# Recognition of a helical surface on rubrerythrin

The surface that this minibinder covered on rubrerythrin, from Clostridium, was built mostly from helices. It offered a patch of aromatic and aliphatic side chains, with charged and polar groups around and among them.

Target sequence: MEYNSNSEADNRIFLEVIENMNEVFLDERRDLLYYEYLASLAPTAKEREAIYSIMKEKRLFRKMYEELTGIDISNKAEETLVMSESYLSGISELIDREEIKVSRYKEIGEGFPAGSPYKYMMCNIIANKLNHITQLNSILYVNNMINNLIMNENHIDGDTDHFTLDD

Starting binder sequence: SRERPLDLRNREDLERLLVLPLLFAGYDPNAPPEDIVPVPFPSDGEVVPVKRAAYEVMRRIAAARGIDLDDAARRLGLEVRR

Every structure and binding verdict here came from computation, and none from experiment.

In the starting model, the binder's first helix laid L17, L20, P21 and F24 across a patch that included target F14, F61, M64, Y65, L68, Y118 and M121. The binder's N-terminal loop lay near target F14, its two strands and their connecting loop faced target K63, M64 and E67, and its second helix reached target P117. Each candidate carried one mutation and was compared with the best design so far.

## The strand and loop beside target E67

When F41->W was modeled, the complex with the target was greatly stabilized. On the binder's first strand, F41 had rested against target L60, K63, M64 and E67. The tryptophan gave up L60, reached L68 and added a hydrogen bond to E67, while binder R2, L6 and D44 gained packing of their own. An indole offers both a broader face than a phenyl ring and an NH donor, which plausibly suited a site where nonpolar side chains adjoin a carboxylate. This candidate became the best design so far, and W41 was carried forward.

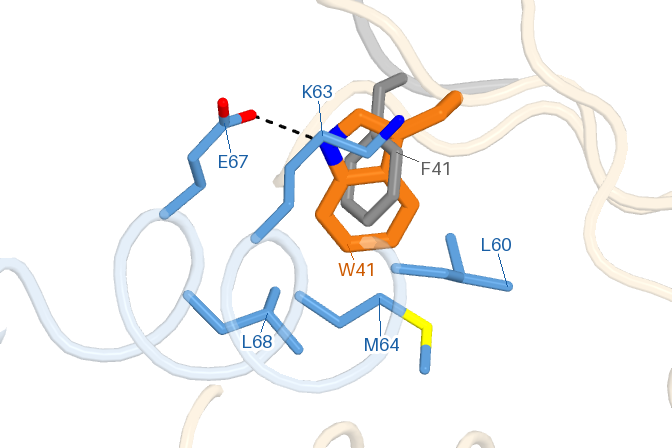
The F41->W site with target L60, K63, M64, E67 and L68; close-ups show the old side chain in gray, the new one in orange and target residues in blue. Only one of the repeated predictions is pictured each time, with dashes for its possible hydrogen bonds; some don't hold up in repeat predictions, and the text doesn't count them.

Introduced into this binder, S43->I was predicted to impair binding severely. The loop serine had formed a hydrogen bond with target E67, whereas isoleucine, lacking a hydroxyl, only grazed that residue. The bond from binder W41 to E67 disappeared too, and binder R16 switched its backbone partner from target L68 to E67. A branched hydrocarbon probably disturbed the polar arrangement around the glutamate, and S43 was kept.

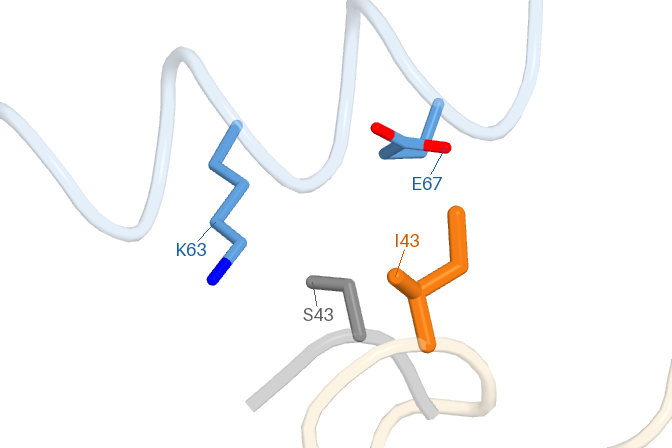
The S43->I site with target K63 and E67.

## The N-terminal loop and first helix near target F14

With L6->I, affinity for the target was expected to stay about where it was. In the binder's N-terminal loop, L6 had touched target F14, I18 and T69, and its isomer retained only T69. That the loss cost so little suggested that these were peripheral contacts. The mutation was not adopted.

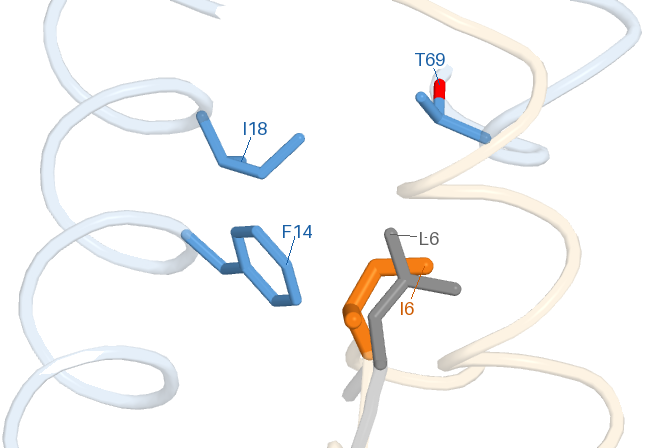
The L6->I site with target F14, I18 and T69.

For L8->K, the computed outcome was strongly negative for binding. In the same loop, L8 had lain against target N11 and F14. The lysine candidate could not be placed reliably on the target, so it had no new contacts to interpret. A charged group may have been a poor substitute for a compact hydrocarbon beside the F14 ring, and the leucine stayed.

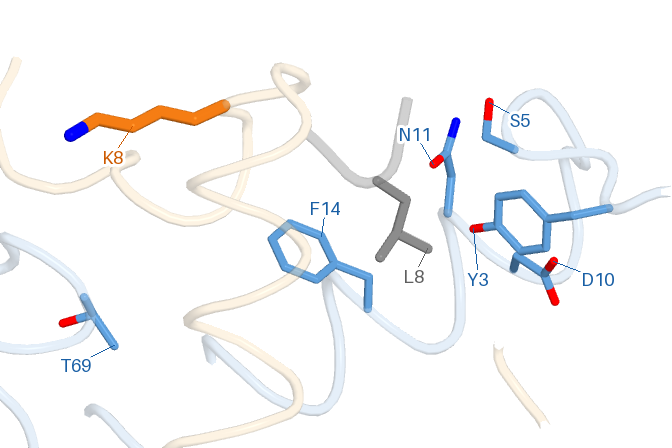
The L8->K variant laid onto the earlier design's pose, with target Y3, S5, D10, N11, F14 and T69.

After L17->E, the binder was predicted to hold the target far more loosely than the best design so far did. From the first helix, L17 had packed against target F14 and I18 while its backbone bonded to Y118. Glutamate still made a hydrogen bond to Y118 but lost the packing, and binder L6 and L8 also shed contacts. The likely lesson was that a carboxylate, which is costly to strip of water, could not replace leucine on this nonpolar patch. L17 was retained.

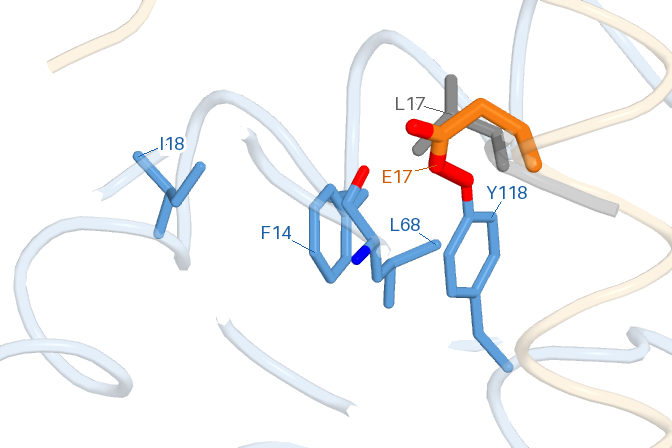
The L17->E site with target F14, I18, L68 and Y118.

## Around target F61, from the center to the rim

In the model, Y27->F seemed unfavorable to binding. Y27, in the loop after the binder's first helix, had formed a hydrogen bond with target E57 and leaned on E57, L60 and F61. Phenylalanine kept L60 and the backbone bond to target N124, and it picked up M64, but it lost E57 and F61. Binder P29 came against E57, evidently without making up the difference. The hydroxyl probably both supplied a bond and helped position the ring, and the tyrosine remained.

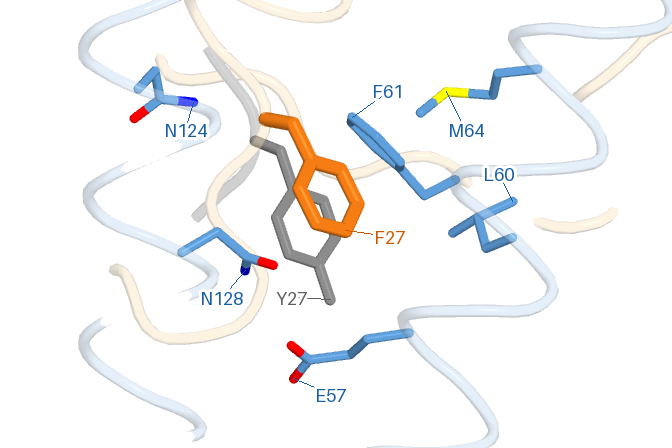
The Y27->F site with target E57, L60, F61, M64, N124 and N128.

Modeling F24->Y left the complex greatly destabilized. On the binder's first helix, F24 had nestled among target F25, F61, M64, M121 and I125, with a backbone hydrogen bond to N124. Tyrosine retained F61, M64 and I125 but lost F25, M121 and the bond. The pocket apparently lacked the room or the polar partner for a hydroxyl, the very group that had seemed useful at position 27. F24 was kept.

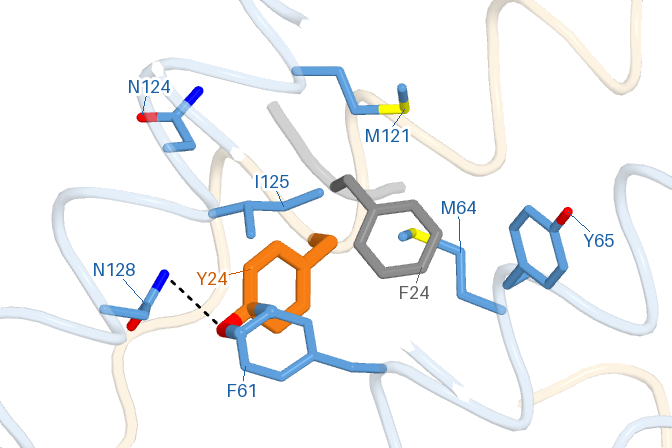
The F24->Y site with target F61, M64, Y65, M121, N124, I125 and N128.

Once introduced, E46->L sharply impaired the predicted binding. On the binder's second strand, E46 had formed a salt bridge with target K63, while leucine merely brushed L60 and K63. Binder S43 gained a hydrogen bond to K63 and binder R9 a salt bridge with target E8, but these did not rescue the candidate. Charge pairing seemed to matter more here than added nonpolar surface, and the glutamate stayed.

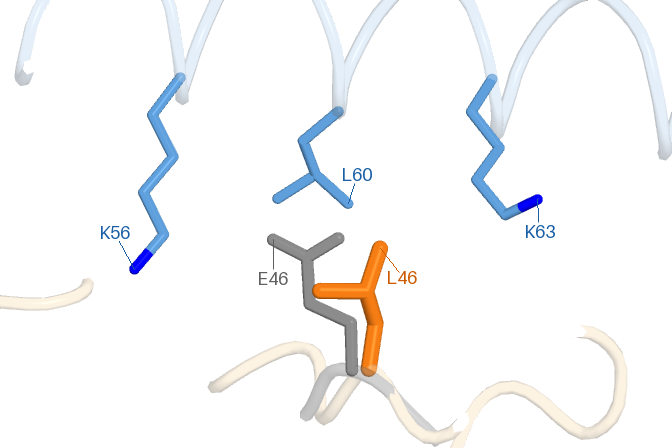
The E46->L site with target K56, L60 and K63.

In the event of Y27->K, affinity was expected to fall steeply. A lysine in this binder loop might in principle have paired with target E57, the tyrosine's hydrogen-bond partner, but the candidate yielded no trustworthy binding geometry. Since phenylalanine had done less harm, the site probably called for a ring against target L60 as well as a polar tip. Y27 was again retained.

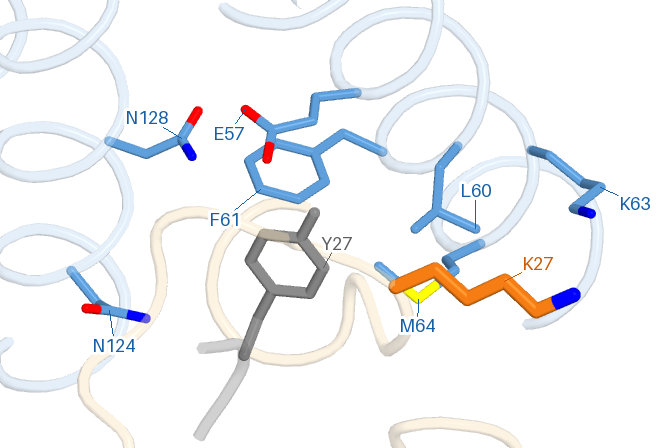
The Y27->K variant laid onto the earlier design's pose, with target E57, L60, F61, K63, M64, N124 and N128.

The computed outcome of P29->Q was essentially flat for binding. Proline and glutamine each made only glancing contact with target E57, so this binder loop position seemed to contribute little with either side chain. The mutation was not carried forward.

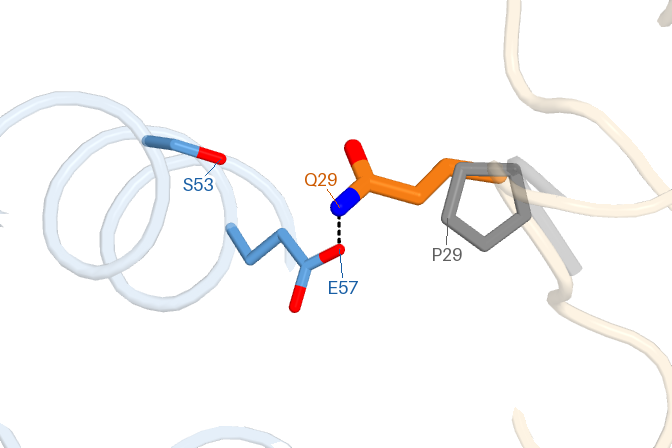
The P29->Q site with target S53 and E57.

## The nonpolar patch and its flanks

After L8->R, the modeled grip on the target was far looser than that of the best design so far. As with lysine, no dependable pose emerged to replace the one in which binder L8 met target N11 and F14. Two long cationic side chains had now fared alike, which suggested that this loop position preferred a compact nonpolar residue despite the acidic target D10 nearby. L8 stayed.

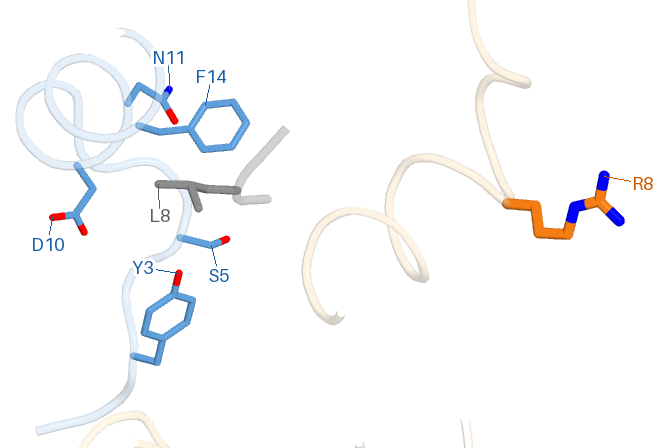
The L8->R variant laid onto the earlier design's pose, with target Y3, S5, D10, N11 and F14.

Placed in the best design so far, M58->H appeared favorable to the predicted binding. From the binder's second helix, methionine had touched target P117 and Y120, whereas histidine touched only P117. Binder R16 also gained a hydrogen bond to the backbone of target E67. A flat ring can sit well against proline, but the contacts did not clearly explain the gain, especially as the same R16 bond had appeared with S43->I. This candidate became the best design so far, carrying H58 forward alongside W41.

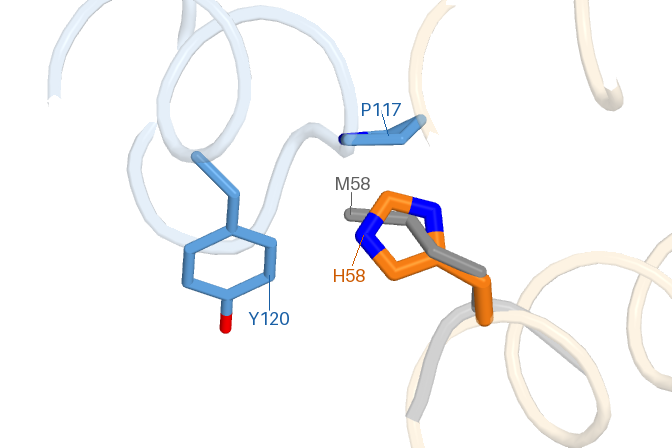
The M58->H site with target P117 and Y120.

When L20->K was modeled, the complex was severely destabilized. On the binder's first helix, L20 had fitted against target Y65, L68 and M121, and the lysine candidate found no convincing placement. Burying a charge among those side chains was the probable obstacle, and the leucine was kept.

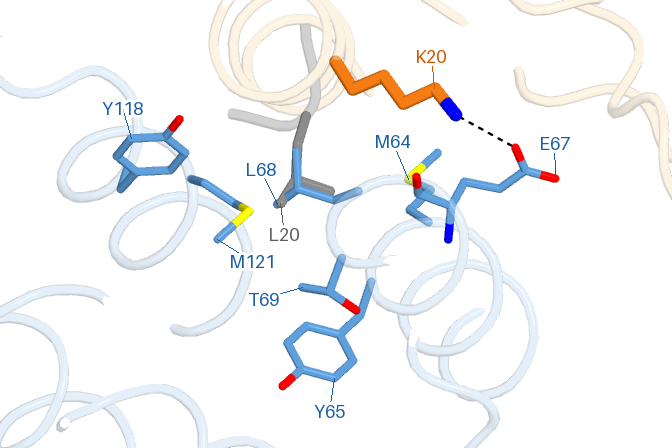
The L20->K variant with target M64, Y65, E67, L68, T69, Y118 and M121.

In this binder, P21->M was predicted to weaken binding greatly. The first-helix proline had sat against target P117, Y118 and M121. Methionine kept M121 but exchanged the others for I18 and the target's own M21. Binder L17 lost its backbone bond to Y118, L20 lost its contact with M121, and R16 lost its bond to the E67 backbone. The longer side chain apparently shifted the seating of the helix, at a cost that its new contacts could not repay. P21 remained.

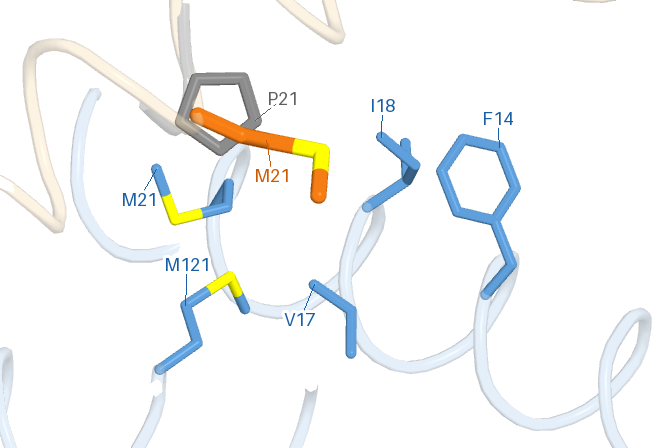
The P21->M site, with the old binder laid onto the new pose and target F14, V17, I18, M21 and M121 drawn.

With R65->H, the expected affinity dropped sharply. Neither arginine nor histidine at this position in the binder's second helix made a lasting contact with the target, and the only gain elsewhere was binder R16 packing against target L68. The contacts did not account for the result, and R65 was retained.

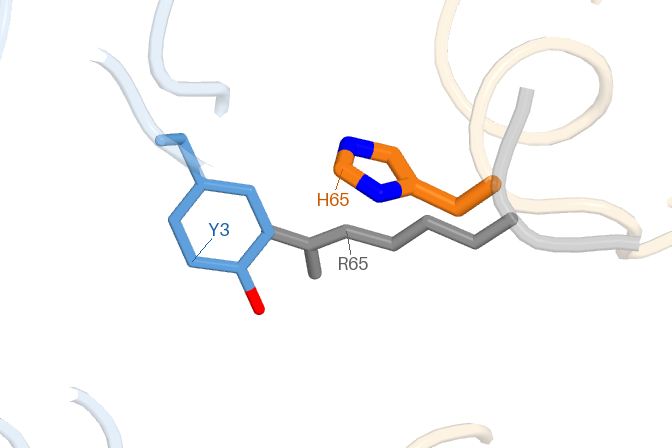
The R65->H site with target Y3.

## The interface as a whole

The best design overall was F41->W/M58->H, predicted to bind far better than the starting binder, with a confidently modeled interface.

Final binder sequence: SRERPLDLRNREDLERLLVLPLLFAGYDPNAPPEDIVPVPWPSDGEVVPVKRAAYEVHRRIAAARGIDLDDAARRLGLEVRR

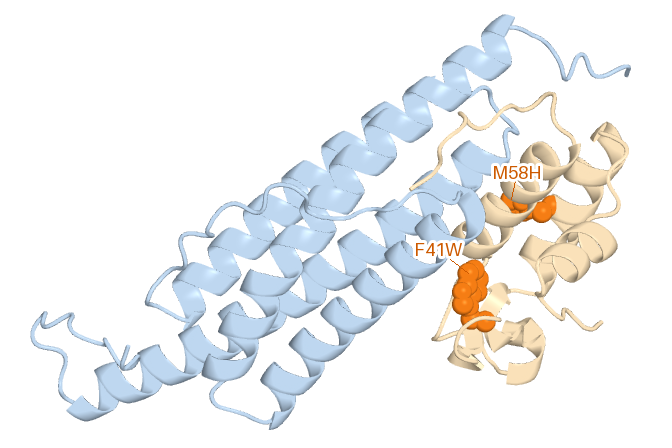
The whole final complex, with the target in pale blue, the binder in pale orange and the side chains that differ from the start as orange spheres.

At the center, the predictions favored a closely fitted, nonpolar first helix on the binder: leucine at 17 against target F14, leucine at 20 against Y65, L68 and M121, proline at 21 against P117 and Y118, and phenylalanine at 24 in the pocket lined by F61 and I125. Around it, they favored binder side chains that combined a ring with a hydrogen-bond donor, namely Y27 at target E57 and W41 at target E67. They also favored S43 beside E67, an acidic residue at 46 opposite K63, and histidine over methionine at 58 beside P117.

Binder positions 6 and 29 tolerated the mutations tried, whereas R65 was best left alone despite lacking a steady contact. The changes to avoid, by these predictions, were charges at binder positions 8, 17 and 20, lysine or loss of the hydroxyl at 27, extra length at 21, a hydroxyl at 24, and hydrocarbon in place of the polar groups at 43 and 46.